# A minibinder against a phage N-6-adenine-methyltransferase

A proline in a surface loop, right after a tryptophan, marks this site on a phage N-6-adenine-methyltransferase. Its ring offers a compact nonpolar surface with charged residues nearby. Nothing here is measured: every structure and every effect on binding is a computed prediction.

Target: MNTRFEKSVRSSDEWYTPKEVLKALGRFDLDPCAPIRPLWPTAEVMYDRNMDGLSLKWEGRVWLNPPYSRPLIEQFVRKLAEHGNGIALLFNRCDSKMFQDVIFEKATGMKFLRHRIRFYRPDGTRGDSPGCGSILIAFGVENAEVLKNCSIEGKYVQLN

Starting binder, 63 residues in three helices: MEKIKKIKPAKSLLDWLNLYKDYPEDNEDVKFLREYAETGEFTDEQYEQYKKIRKKGYDKFFE

Backbone model:
Amino acid sequence: MNTRFEKSVRSSDEWYTPKEVLKALGRFDLDPCAPIRPLWPTAEVMYDRNMDGLSLKWEGRVWLNPPYSRPLIEQFVRKLAEHGNGIALLFNRCDSKMFQDVIFEKATGMKFLRHRIRFYRPDGTRGDSPGCGSILIAFGVENAEVLKNCSIEGKYVQLN
Amino acid sequence: MEKIKKIKPAKSLLDWLNLYKDYPEDNEDVKFLREYAETGEFTDEQYEQYKKIRKKGYDKFFE
Repeated sequence: MNTRFEKSVRSSDEWYTPKEVLKALGRFDLDPCAPIRPLWPTAEVMYDRNMDGLSLKWEGRVWLNPPYSRPLIEQFVRKLAEHGNGIALLFNRCDSKMFQDVIFEKATGMKFLRHRIRFYRPDGTRGDSPGCGSILIAFGVENAEVLKNCSIEGKYVQLN
Repeated sequence: MEKIKKIKPAKSLLDWLNLYKDYPEDNEDVKFLREYAETGEFTDEQYEQYKKIRKKGYDKFFE
């Protein structure tokens, strides 16, 4: 049996995090890889998904839903870890080098979501359920506390 | 020397403001954003004004 989370997410497509997920996590100052034409704001400052987000200065509380393509996904996650203040939304690929070498070493905590997220397509219609579950990953104590207490169902795991 | 901060206004901010249909087309904030979407440059004072407008638009997401 071959479970391939890549089948449910394509790196070239824009997929929109549901409003209720974003609202439950509070205000974000920056999304460094926001869609070019967002259906709703993911943060106060939104950089599009091009290389500009990695080359620009990150300030404040960061929301990260990175592109699922190498090396970009790893670069964004490493920059968030170095920044130290934000929440990332990733699929549950905990055996990857990114999880083993960066997330488990640097993240404050994570929340394994009970329900799979149905992302929205660029036309505003709701997509299908993805092939795997999602994890919210907190960098910084305040963001970890948000994961513990927010209305999004899941199991919180303390890391650092 | 004053440094002009260069930020591409996300097209989404203008699209997002259109989602708040209570704003008239001659609204000063809408006019401000449309002008700077064409030029892409801010003085320090204009950048502070842009930040205020952006915050108002984002605040409406939580209302």

The proline is target P41, and the binder surrounds it with W16 from helix 1 and Y58 and F61 from helix 3. Binder F62 lies against target K23, G26 and R27, while binder R54 and D59 form salt bridges with target E44 and R27, respectively. Edits always refer to the binder. Each design is made from and compared with the reference, the best design so far.

## Helix 3 and the target's charged side chains

S12A/D59S/F61L ranks far lower than the starting design. The model cannot place it with confidence, so only the old contacts offer clues. In helix 1, S12 grazes target M46. In helix 3, D59 pairs with target R27, and F61 rests on target K19, L22, K23, W40 and P41. Serine gives up the charge and leucine the aromatic ring, but the loss cannot be assigned to any single edit.

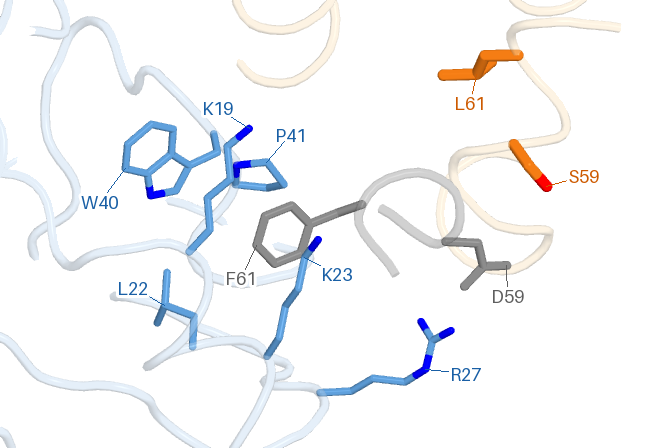
F61L and D59S laid onto the earlier pose near target K23, R27, W40 and P41, with old side chains gray, new ones orange and target residues blue. These views use one predicted model apiece and draw its polar contacts as dashes; the text goes by what most predictions agree on, which may be fewer bonds.

With R54M, in helix 3, predicted binding is weaker. The arginine packs against target E44 and pairs with its charge, whereas methionine only brushes target E44 and M46. The pose shifts: binder D15 gains a salt bridge to target R37 and S12 meets target I36, but F61 leaves target L22. The lost charge pair probably outweighs the gains.

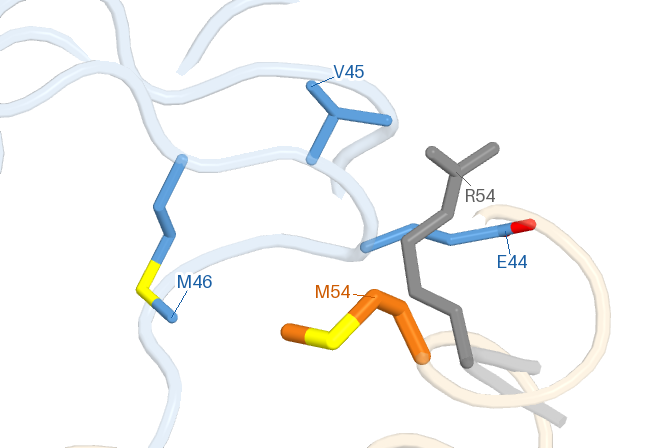
R54M beside target E44, V45 and M46.

K8Y/K51Q/K55V is predicted to weaken binding, and its placement is uncertain. In the reference, K8 of helix 1 has no lasting contact, while in helix 3 K51 skims target E44 and K55 sits near the like charge of target R27. Removing that repulsion might seem helpful, but these contacts do not explain the combined result. The starting design remains the reference.

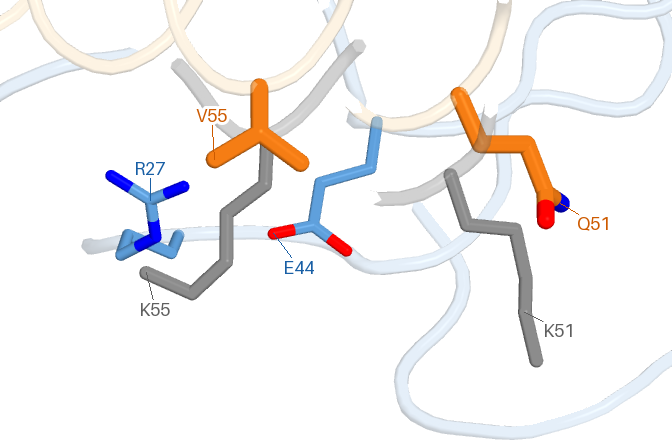
K55V and K51Q with target R27 and E44.

## Around target M51 and E44

K11H, in helix 1, ranks higher and becomes the reference. The lysine makes only glancing contact with target I36 and R37; the histidine packs against target M51. A flat, mostly uncharged ring plausibly suits methionine better than a flexible cation suits the neighborhood of an arginine.

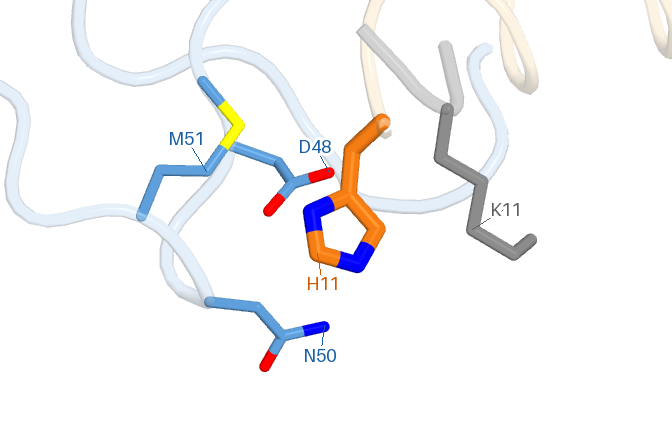
K11H near target D48, N50 and M51, with the old binder laid onto the new pose.

R54L, back in helix 3, gives weaker predicted binding and is dropped. Leucine hardly reaches target E44, and the salt bridge is gone. As the pose moves, binder H11 loses target M51 and D15 loses target P38. New contacts, including binder I7 with target M51 and D15 with target R37, do not appear to compensate. Both nonpolar replacements rank lower, suggesting that the charge pair with target E44 helps hold this pose.

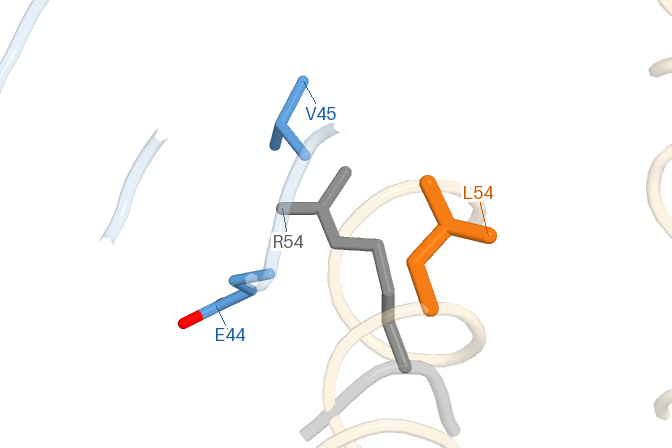
R54L beside target E44 and V45.

For P9L, in helix 1, predicted binding is much stronger, and the design becomes the reference. Proline makes no consistent contact, whereas leucine packs against target Y47 and M51. In the shifted pose, binder K5 reaches target L56, and K8 lies on target M51 and hydrogen bonds to the backbone of target N50. Binder H11 releases target M51, and D15 moves away from target P38 and the like-charged D48. The gain may reflect both new nonpolar packing and a more regular helix, since proline lacks the amide hydrogen that helical hydrogen bonding needs.

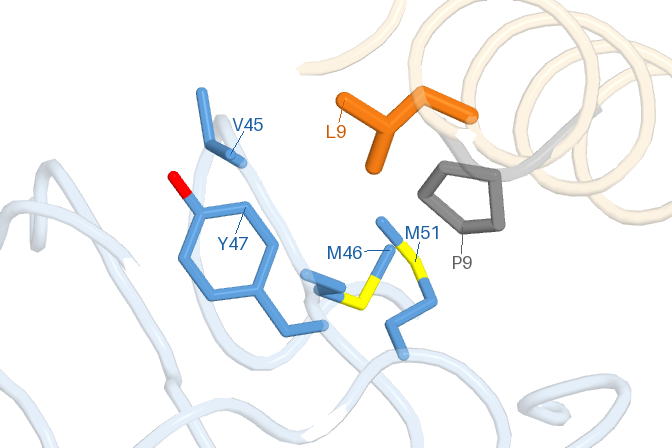
P9L near target M46, Y47 and M51, with the old binder laid onto the new pose.

## Helix 1 along target L39 to L56

I7H/L19V/K21R is predicted to strengthen binding and is carried forward. In helix 1, position 7 makes no regular contact before or after, and position 19 trades target L39 for P41. In the following loop, R21 now lies against target L39 and hydrogen bonds to its backbone, where lysine had no stable partner. Arginine's long chain and polar tip suit that double role, though no edit is tested alone.

The pose also moves, bringing binder H11 onto target N50 and M51 and switching the K8 hydrogen bond to the backbone of target M51. Binder K5 loses target L56, and L9 loses target M51.

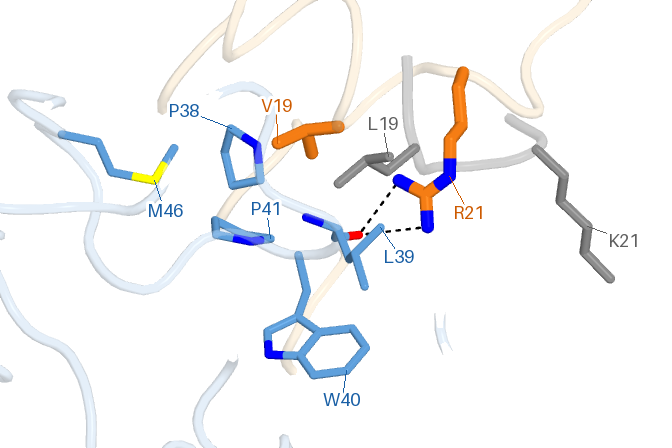
L19V and K21R near target L39, W40 and P41, with the old binder laid onto the new pose.

K8I, in helix 1, leaves the ranking essentially unchanged and is not adopted. Lysine packs on target M51 and hydrogen bonds to its backbone and to target S55. Isoleucine gives up those bonds and covers target M51 and L56, while binder S12 and D15 lose their packing on target M51 and D48, respectively. The nonpolar gain seems roughly to balance the losses.

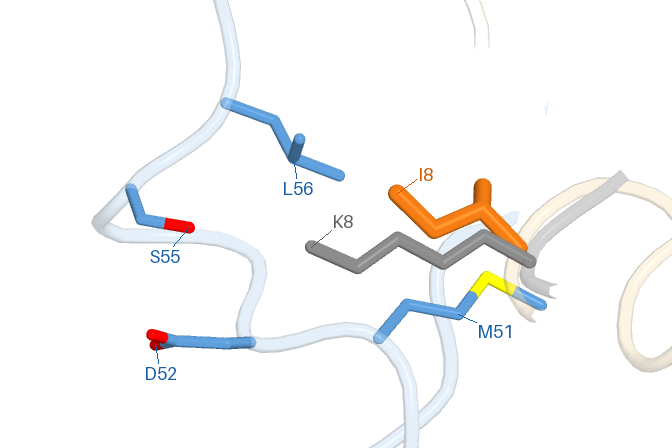
K8I among target M51, D52, S55 and L56.

I4K/K8I/F42L ranks higher and takes over as the reference. Binder I8 again covers target M51 and L56, with the same losses at S12 and D15. K4, in helix 1, just reaches target S55, and loop position 42 has no persistent contact either way. Binder H7 and H11 gain hydrogen bonds to target N50, and K55 moves away from target R27. Since K8I alone makes no clear difference, the gain presumably needs at least one of the other edits, perhaps through a better seating of helix 1.

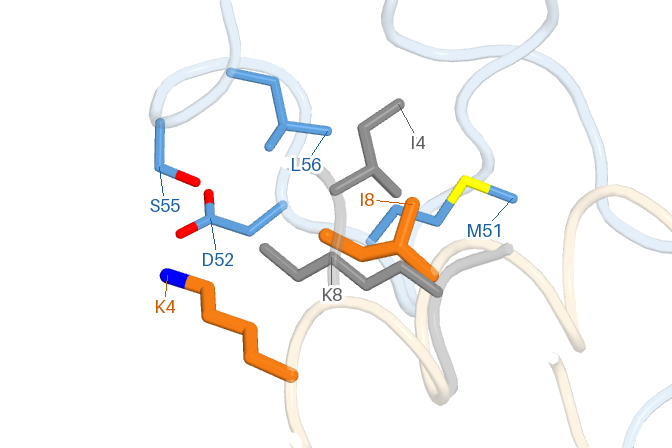
K8I and I4K near target M51, S55 and L56.

## Binder position 61, the loops and the helix surfaces

Predicted binding holds level with F61L, in helix 3, and the reference stays. Leucine keeps contact with target K19 and K23, whose long side chains offer nonpolar surface. It loses target L22, W40 and P41, and the backbone hydrogen bond to target K23. The ring is apparently dispensable in this background, although that does not settle its role in S12A/D59S/F61L, which has a different helix 1.

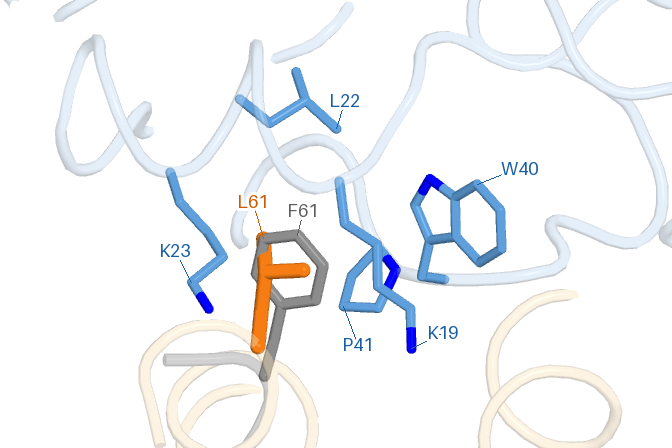
F61L with target K19, L22, K23, W40 and P41.

N27D, in a binder loop, ranks about the same and is not kept. Neither side chain engages the target, so the added charge has no partner there. Binder K55 drifts back toward target R27 at no evident cost.

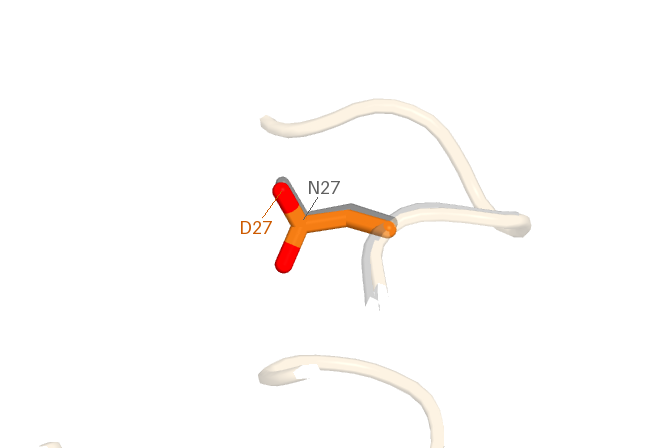
N27D, with no target residue close enough to draw.

K60R, in helix 3, has no clear effect on predicted binding and is set aside. It preserves the positive charge at a position that makes no reliable contact. Elsewhere, binder D15 picks up packing on target R37.

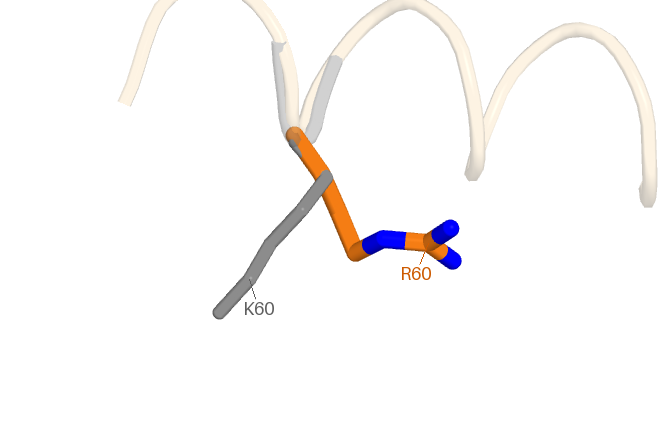
K60R, with no target residue within drawing range.

D22E/E25D/F61L ranks alongside the reference, which stays in place. The loop edits exchange acidic side chains that do not engage the target. Binder L61 touches target K19, L22 and K23, but again misses W40 and P41.

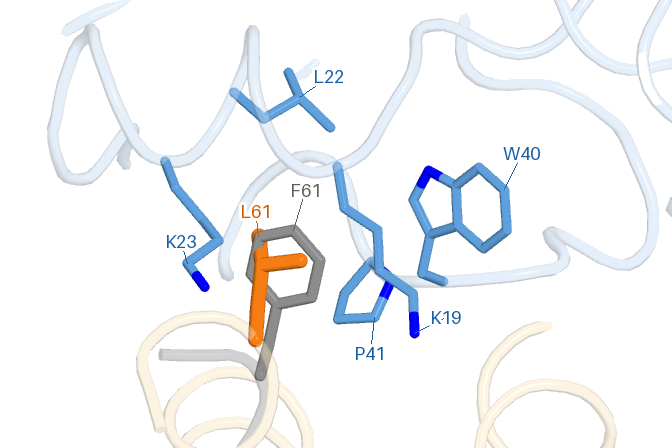
F61L in the D22E/E25D/F61L design, beside target K19, L22, K23, W40 and P41.

With L13M, in helix 1, predicted binding is much the same, and the edit is not retained. One nonpolar side chain replaces another, and neither holds a target contact. Binder K55 again approaches target R27.

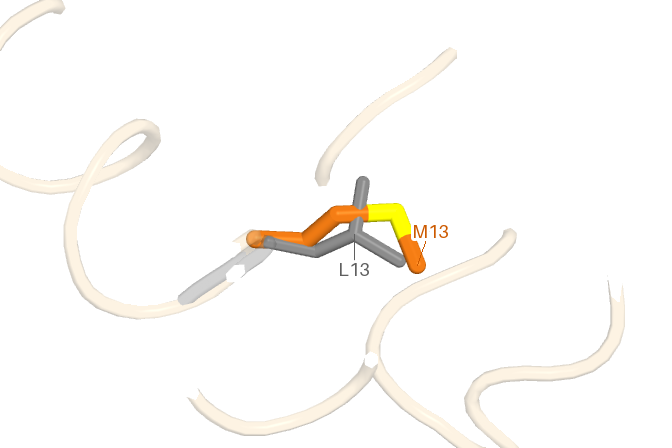
L13M, with no target residue near enough to show.

M1Q neither raises nor lowers the ranking appreciably and is left out. The binder's N-terminal residue has no regular partner on the target, whether nonpolar or polar.

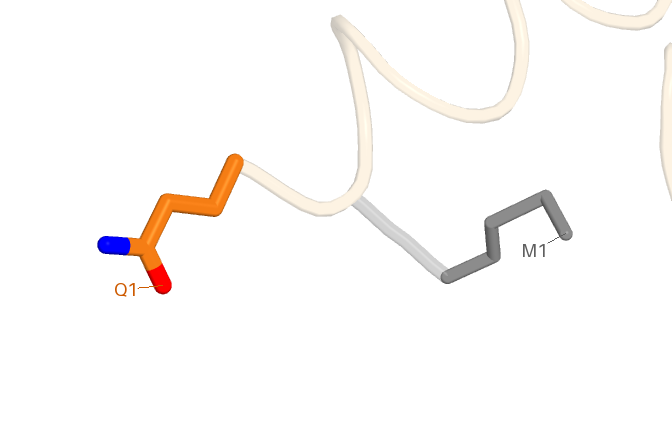
M1Q, with the old binder laid onto the new pose and no target residue close enough to draw.

K31Q/T43N/F61L also leaves predicted binding about where it is. Position 31 in helix 2 and loop position 43 stay out of the interface. Binder L61 retains only target K19 and K23, and K55 is once more near target R27. The reference stands.

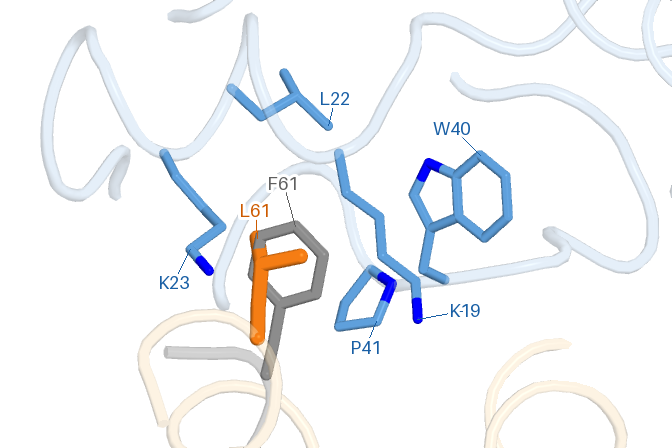
F61L in the K31Q/T43N/F61L design, beside target K19, L22, K23, W40 and P41.

## The whole interface

The best design carries I4K/I7H/K8I/P9L/K11H/L19V/K21R/F42L. It ranks far higher than the start, with a confidently predicted interface.

Its sequence: MEKKKKHILAHSLLDWLNVYRDYPEDNEDVKFLREYAETGELTDEQYEQYKKIRKKGYDKFFE

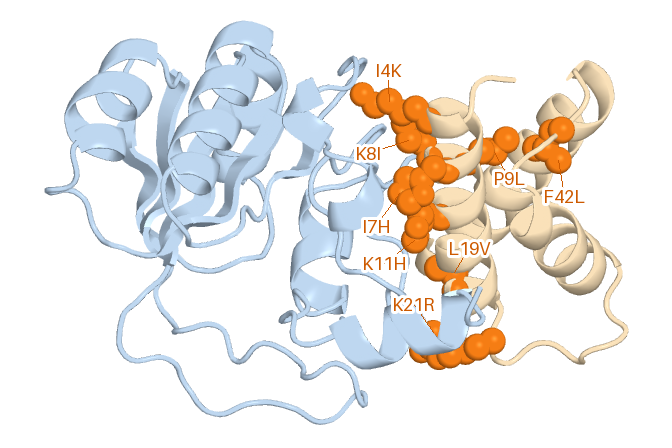
The final complex, with the target pale blue, the binder pale orange and side chains that differ from the start as orange spheres.

The predictions favor nonpolar cover around target P41, supplied by binder W16, V19, Y58 and F61, with F62 extending it toward target K23 and R27. Leucine serves about as well at 61; W16, Y58 and F62 are untested. Binder D59 supplies an acid for target R27, though its contribution is never isolated.

Along helix 1, the favored arrangement puts I8 on target M51 and L56, with histidines at 7 and 11 hydrogen bonding to target N50. Binder D15, N18 and R21 bond to the backbone of target R37 to L39. Leucine is strongly preferred to proline at 9, perhaps partly for helix shape, since it has no steady contact in the final pose.

The predictions argue against that proline and against nonpolar replacements for binder R54, although its salt bridge to target E44 is seen in the earlier poses and is not among the final contacts. They also disfavor S12A/D59S/F61L and K8Y/K51Q/K55V as combinations, and show little to gain from conservative swaps away from the interface.